A lone phenylalanine sits one residue from the end of the bacterial UPF0235 protein DDZ13_12195, on a short tail that follows the last helix. That helix and tail are the site addressed here by a helical minibinder of 88 residues. Every structure and binding outcome below is computed rather than measured.

The target: MHCELSVKVVPGASQEGVAGWLGNALKVKVSALPEKGKANAAVCALLAARLGLPKGSVEVLRGHGSPRKQLRIEGLDERELQARLALKFD

The starting binder: SKEPRKMAKRVLKQLMEAKNAEEAYQILISFLRSLEQRIKAGDKEAKKYLRKFKRNFRSLKKFLKKEFKEGKKIEKLLKEIEKLLKSQ

Predicted structure:
């Protein structure tokens, strides 16, 4: 099972984490800079940990070079994704 | 204290099992009241979890609206919770 999630990535942040919603996109702050795929890897790792999923469970589907990205999340359906985003506050 | 964290994990499980909007509302109200009591008693972790809950409230609304499909009823209950959050 899997689901998709739209995110807005804020690179170079001093404090990492999920920072609320911007429309239908989840705002995610990462300390990694945007070059050479570092922000993509950081976002995927942060969300996998935040959602309690194994490494590699989150990947970028679209927007590899854009701050607005569509992610694929393996191991959750939409219901479980939204529940964990709502109540898992690590 | 790890109690607010344990409470938040229980709320997640309870919401996943709730049968209707009224049950979900009661689960959330009970959680928020418990956090409020702990905050009044000086529990800094409870205050931290209230802030995290407020930050994620939009995600929670999306979850509840999709889960229960009870139209105006779920909207009314979510407005009640939103009022409570603003008073804190």
């Amino acid at each position: 099972m899997h689901c998709e999630l739209s995110v807005k990535v804020v690179p170079g942040a001093s404090q990492e984490g999920v920072a609320g919603w911007l429309g239908n996109a989840l705002k995610v702050k990462v300390s990694a800079l945007p070059e050479k795929g570092k922000a993509n890897a950081a976002v995927c790792a942060l969300l996998a940990a935040r959602l309690g999923l194994p490494k590699g469970s989150v990947e970028v589907l679209r927007g590899h070079g854009s701050p607005r990205k569509q992610l694929r999340i393996e191991g959750l359906d939409e219901r479980e994704l939204q529940a964990r985003l709502a109540l898992k506050f690590d | 204290s790890k109690e607010p964290r344990k409470m938040a994990k229980r709320v997640l499980k309870q919401l996943m099992e709730a049968k209707n909007a009224e049950e979900a509302y009661q689960i959330l109200i009970s959680f928020l009241r418990s956090l409020e009591q702990r905050i009044k008693a000086g529990d800094k972790e409870a205050k931290k979890y209230l802030r995290k809950f407020k930050r994620n409230f939009r995600s929670l609304k999306k979850f509840l609206k999709k889960e229960f499909k009870e139209g105006k009823k779920i909207e009314k209950l979510l407005k009640e919770i939103e009022k409570l959050l603003k008073s804190q």

In the starting model, binder residues Ala8, Tyr49, Lys52, Phe53 and Asn56 surround that phenylalanine, Phe89. Leu12, Leu15 and Met16 of the binder's first helix, and Ser59, Phe63 and Glu67 of its third, lie along the target helix from Arg79 to Leu87.

## Tryptophan at 17

With tryptophan in place of Glu17 in the binder's first helix, the complex is predicted to form less readily. The glutamate has no steady contact with the target, and the mutant has no reliable docking position, so the contacts do not explain the loss.

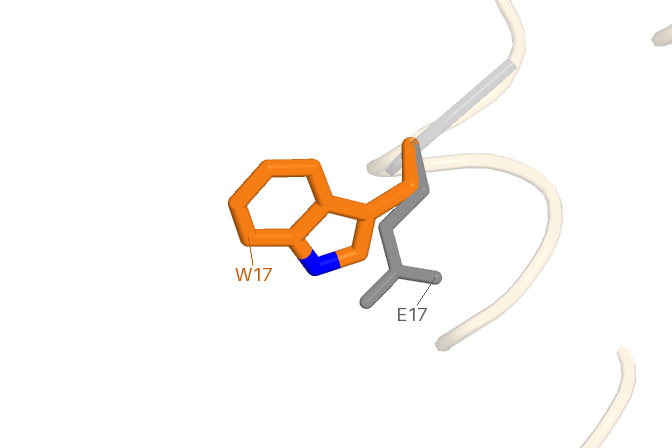
Tryptophan (orange) in place of Glu17 (gray), laid onto the earlier pose, with no target residue (blue in other close-ups) near enough to draw. Only one of the repeated predictions is pictured each time, with dashes for its possible hydrogen bonds; the discussion ignores those that don't recur across predictions.

## Isoleucine at 15

Consider isoleucine in place of Leu15, in the same helix: relative to the start, predicted affinity is lowered. The leucine rests against target Leu87, whereas the mutant cannot be placed with confidence. Both side chains are hydrophobic and equal in size, so shape is the likely problem.

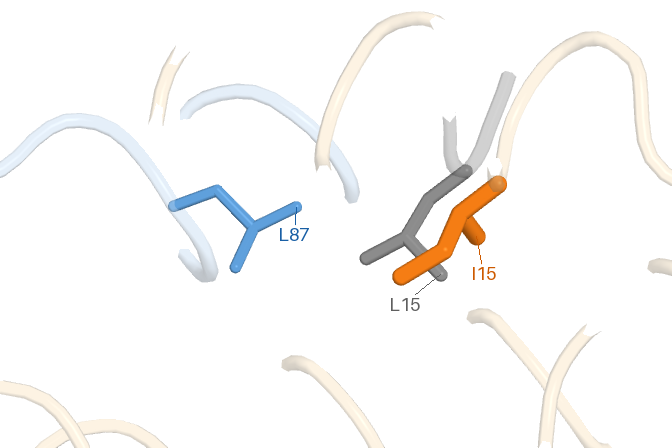
Isoleucine in place of Leu15, with target Leu87.

## Methionine at 52

Methionine in place of Lys52, in the binder's third helix, is predicted to weaken binding. The lysine lies against target Phe89 and hydrogen-bonds to its backbone. Methionine keeps a long, flexible chain but has no donor group, which may be why the mutant finds no convincing pose.

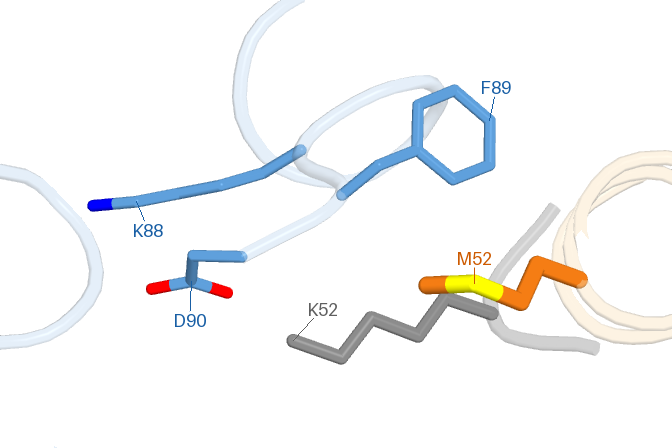
Methionine in place of Lys52, with target Lys88, Phe89 and Asp90.

## Leucine at 63

Leucine in place of Phe63 versus the starting design: the predicted advantage goes to the start. From the binder's third helix, the ring covers target Gln82 and Ala83. With leucine the docking is uncertain, perhaps because a smaller side chain covers that patch less well.

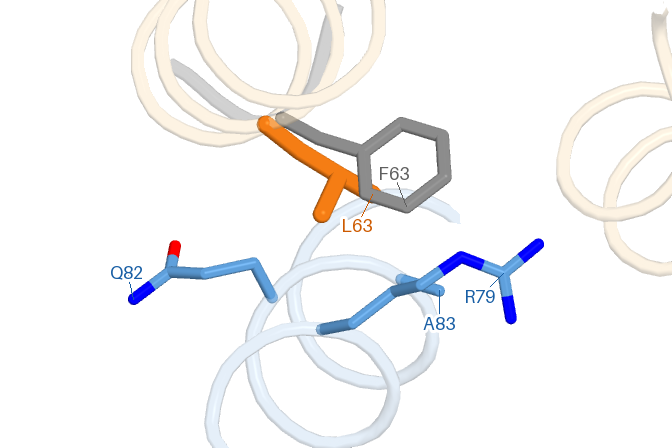
Leucine in place of Phe63, laid onto the earlier pose, with target Arg79, Gln82 and Ala83.

## Lysine at 60

Relative to the start, lysine in place of Leu60 weakens the modelled association. This third-helix leucine only grazes target Ala86, yet the mutant has no well-defined binding mode. Possibly the leucine supports the binder's own packing, where a charge would be costly.

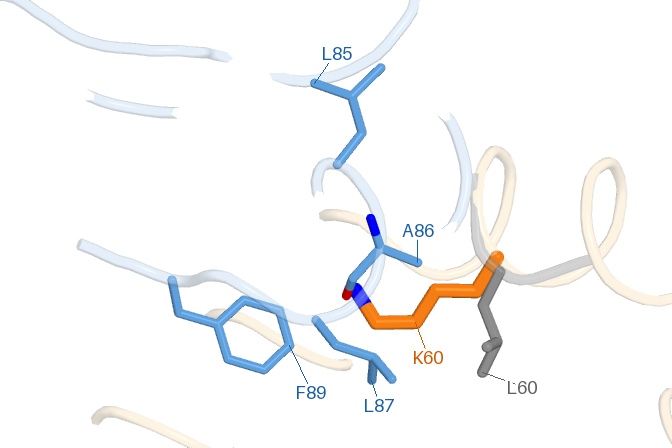
Lysine in place of Leu60, laid onto the earlier pose, with target Leu85, Ala86, Leu87 and Phe89.

## Glutamate at 63

With glutamate in place of the binder's Phe63, the complex is expected to form less readily. No dependable contacts replace those of the ring with target Gln82 and Ala83. Taken with the leucine mutant, this suggests that the position needs a broad nonpolar face.

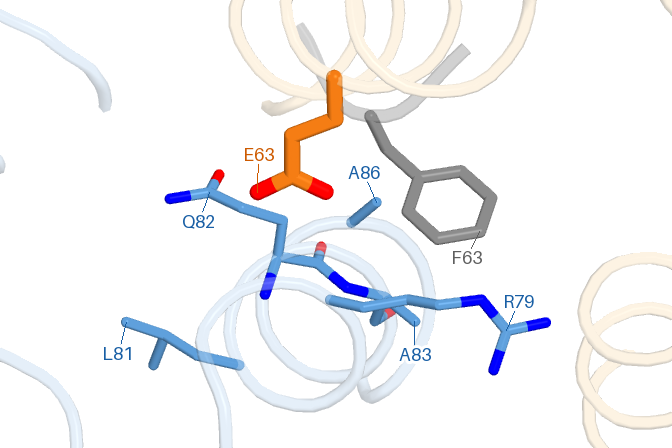
Glutamate in place of Phe63, laid onto the earlier pose, with target residues including Arg79, Gln82 and Ala83.

## Isoleucine at 12

Consider isoleucine in place of Leu12, in the binder's first helix: computed affinity is lower than for the start. The leucine spans target Ala83 and Leu87, a helical turn apart, while the mutant's placement is unresolved. Isoleucine branches closer to the backbone, which may fit poorly in this arrangement of the two proteins.

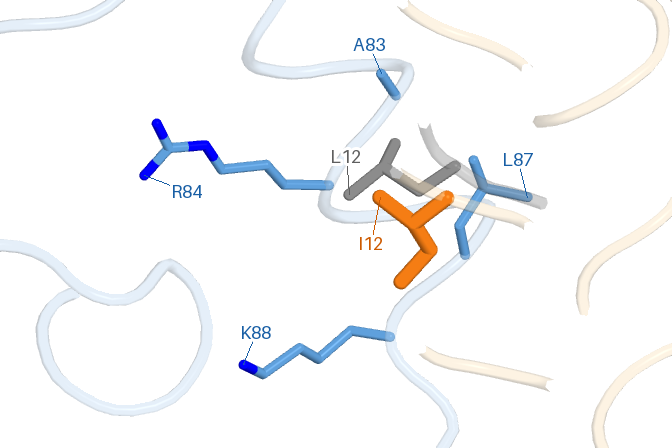
Isoleucine in place of Leu12, with target Ala83, Arg84, Leu87 and Lys88.

## Histidine at 56

In the calculations, histidine in place of Asn56 weakens binding. The asparagine, on the binder's third helix, touches target Phe89, and the mutant does not settle clearly on the target. A rigid ring may not fit where the compact amide does.

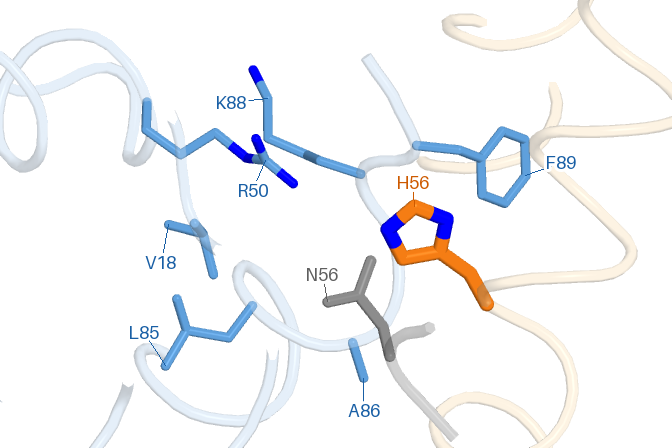
Histidine in place of Asn56, with target residues including Leu85, Ala86 and Phe89.

## Leucine at 8

Leucine in place of Ala8 versus the start: the prediction favors the start, which remains the best design so far. This first-helix alanine sits against target Phe89. The mutant lacks a trustworthy pose, plausibly because leucine crowds that close approach.

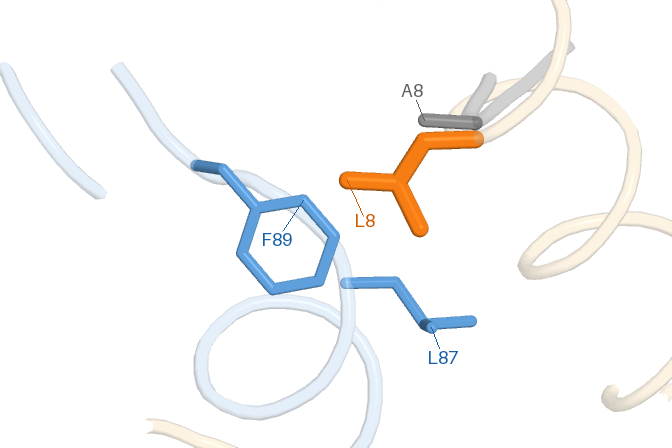
Leucine in place of Ala8, laid onto the earlier pose, with target Leu87 and Phe89.

## Phenylalanine at 24

Relative to the start, phenylalanine in place of Ala24 strengthens the predicted association. The alanine, on the binder's second helix, makes no consistent target contact, but the ring reaches target Arg79. Arginine's long aliphatic stem and flat, charged tip both make good partners for an aromatic face.

The interface changes elsewhere too. Binder Leu15 and Ala18 gain backbone hydrogen bonds to Arg79, and binder Phe31 meets target Leu87. Meanwhile binder Ala8 leaves Phe89, and binder Met16 loses its backbone bond to Arg79 and its contact with target Ala83. A better enclosure for the arginine probably outweighs these losses, and the substitution is carried forward.

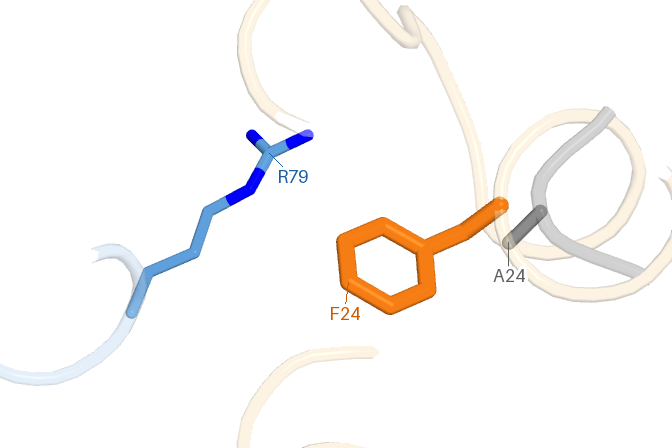
Phenylalanine in place of Ala24, with target Arg79 and the old binder laid onto the new pose.

## Leucine at 11

With leucine in place of Val11, the modelled complex forms far less readily than that of the Phe24 design. The valine, on the binder's first helix, touches target Leu87, and the mutant cannot be docked reliably. There may be no room here for even one more carbon.

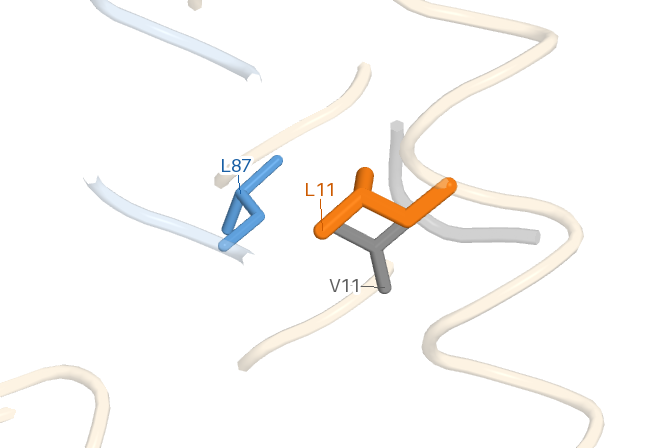
Leucine in place of Val11, with target Leu87.

## Isoleucine at 12, with Phe24

Consider isoleucine in place of Leu12 again, now in the binder carrying Phe24: predicted affinity is raised. Here leucine contacts target Ala83, Arg84 and Leu87. Isoleucine gives up Ala83 but keeps the others, and binder Ala8 comes against Leu87.

The same substitution was unfavorable in the start, and Phe24 is the only difference between the two backgrounds. Presumably the rearranged interface suits a side chain that branches near the backbone. The best design so far now carries Ile12 and Phe24.

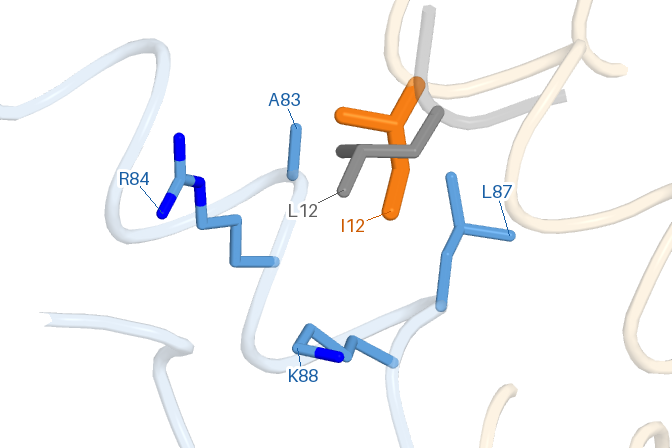
Isoleucine in place of Leu12, beside target Ala83, Arg84, Leu87 and Lys88.

## Glutamate at 63, with Ile12 and Phe24

In this background, glutamate in place of the binder's Phe63 is predicted to weaken binding greatly. The ring now lies across target Glu78, Arg79 and Gln82, and without it no clear pose emerges. Repulsion from Glu78 could contribute, but loss of the aromatic surface best accounts for all the mutants at this position.

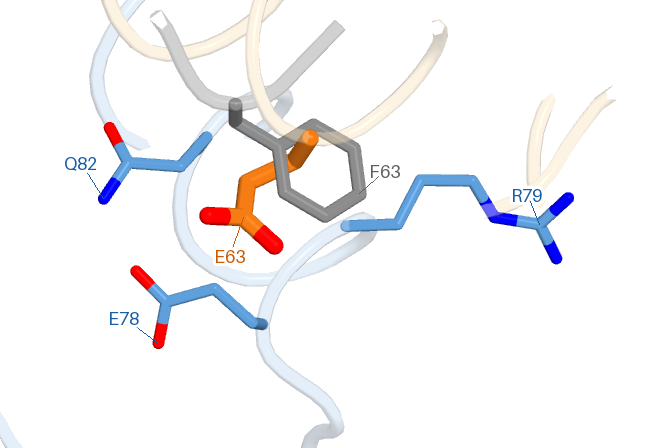
Glutamate in place of Phe63, with target Glu78, Arg79 and Gln82.

## Glutamate at 12

Glutamate in place of Ile12 versus the best design so far: a large predicted advantage to the existing binder. The isoleucine nestles against target Arg84 and Leu87. Glutamate could in principle pair with the arginine, but no credible complex appears, probably because a charge beside Leu87 is a poor exchange for hydrophobic packing.

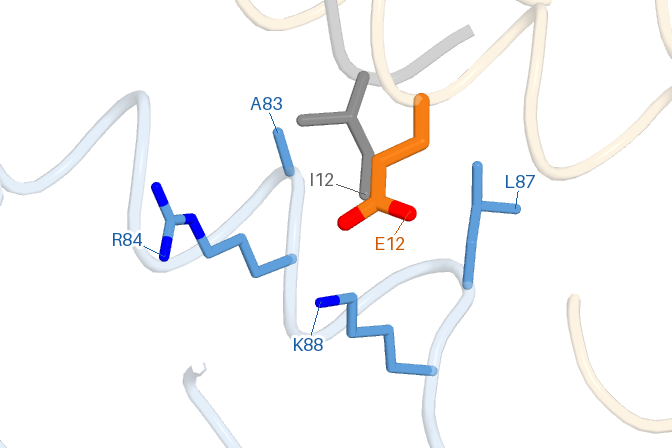
Glutamate in place of Ile12, with target Ala83, Arg84, Leu87 and Lys88.

## Glutamine at 53

Relative to the best design so far, glutamine in place of Phe53 sharply weakens the computed association. This third-helix ring now covers target Ala86 and Leu87, while the mutant's position is indeterminate. A polar amide is likely a poor cover for such nonpolar side chains.

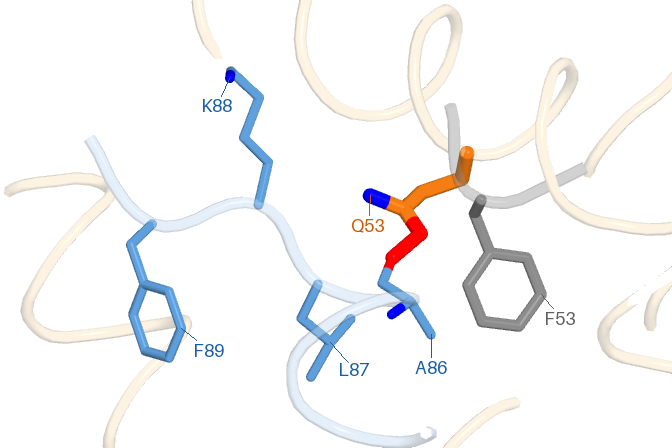
Glutamine in place of Phe53, with target Ala86, Leu87, Lys88 and Phe89.

## Glutamate at 16

With glutamate in place of Met16, late in the binder's first helix, the complex is predicted to form far less readily. Methionine lies along target Arg79 and Glu80, and the mutant gives no secure docking. A neutral chain can rest against both residues, whereas a carboxylate may be repelled by Glu80.

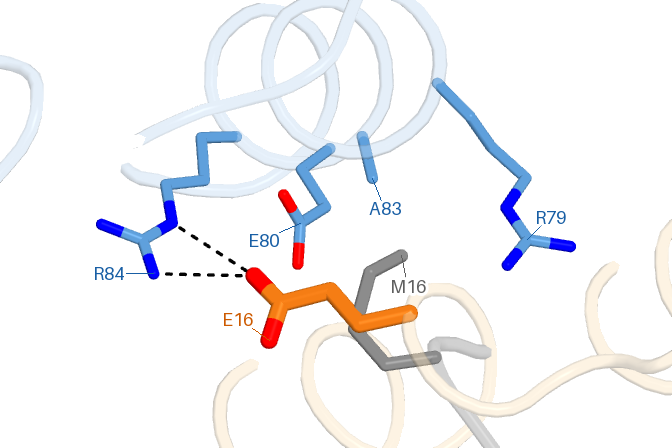
Glutamate in place of Met16, with target Arg79, Glu80, Ala83 and Arg84.

## Serine at 56

Consider serine in place of the binder's Asn56: expected affinity falls far below that of the best design so far. The asparagine now hydrogen-bonds to target Trp21 and the backbone of Leu85, and leans on Leu85 and Ala86. Serine is probably too short to bridge strand and helix in this way, and its complex is ill-defined.

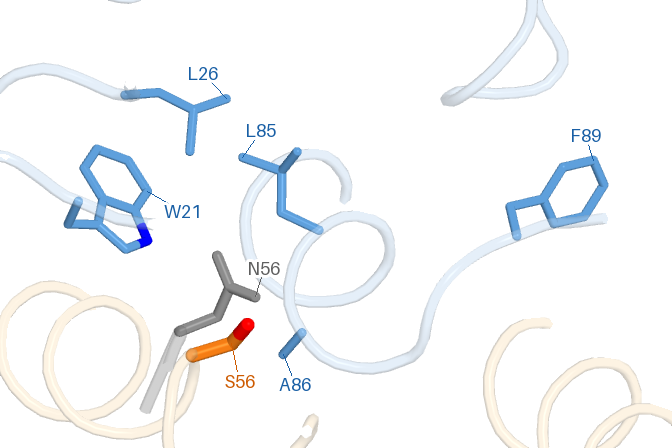
Serine in place of Asn56, with target residues including Trp21, Leu85 and Ala86.

## Asparagine at 52

Asparagine in place of the binder's Lys52 is predicted to strengthen binding greatly. In the best design so far, the lysine merely rests on target Phe89. Asparagine instead hydrogen-bonds to target Arg50 and to the backbone of Leu85 and Ala86, and touches Lys88. The last turn of a helix leaves backbone carbonyls exposed, and a short amide seems well suited to satisfying them, which methionine could not do.

Binder Ile12 also gains target Ala83 and Phe89, and binder Leu15 gains Leu87. Binder Arg5, Ala8 and Tyr49 lose their contacts with target Asp90, Leu87 and Phe89, respectively. The substitution is kept.

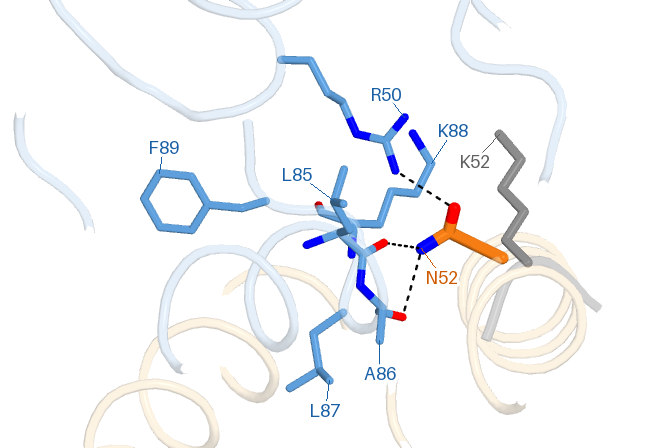
Asparagine in place of Lys52, with target residues including Arg50, Leu85, Ala86 and Lys88.

## What the target wants

The best design overall carries Ile12, Phe24 and Asn52. Its interface is modelled with confidence, and it is predicted to bind far better than the start.

Its sequence: SKEPRKMAKRVIKQLMEAKNAEEFYQILISFLRSLEQRIKAGDKEAKKYLRNFKRNFRSLKKFLKKEFKEGKKIEKLLKEIEKLLKSQ

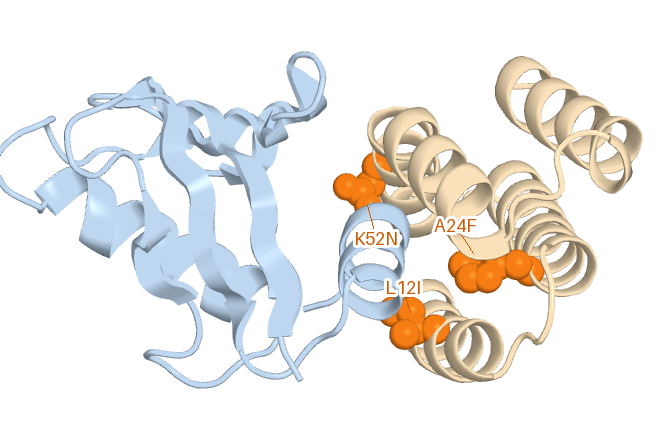
The whole final complex, with the target pale blue, the binder pale orange and the side chains that differ from the start as orange spheres.

The predictions favor a binder that holds the target's last helix at both ends. At the beginning of that helix, target Arg79 is flanked by the binder's aromatic Phe24 and Phe63 and neutral Met16, with hydrogen bonds from the binder's backbone and a salt bridge from its Glu67. At the other end, target Leu87 calls for a closely fitted hydrophobic pocket, supplied by binder Val11, Ile12, Leu15, Phe31, Tyr49 and Phe53. Beside that pocket, short amides at binder positions 52 and 56 link the helix backbone to target Arg50 and Trp21.

On the binder, the predictions disfavor glutamate at 12, 16 or 63, lysine at 60, tryptophan at 17, extra bulk at 8 or 11, loss of the rings at 53 or 63, and histidine or serine at 56. Several of these were tested only in the starting design. Even the choice between leucine and isoleucine matters, at 15 as at 12, and position 12 shows that the preference can reverse once another part of the interface changes.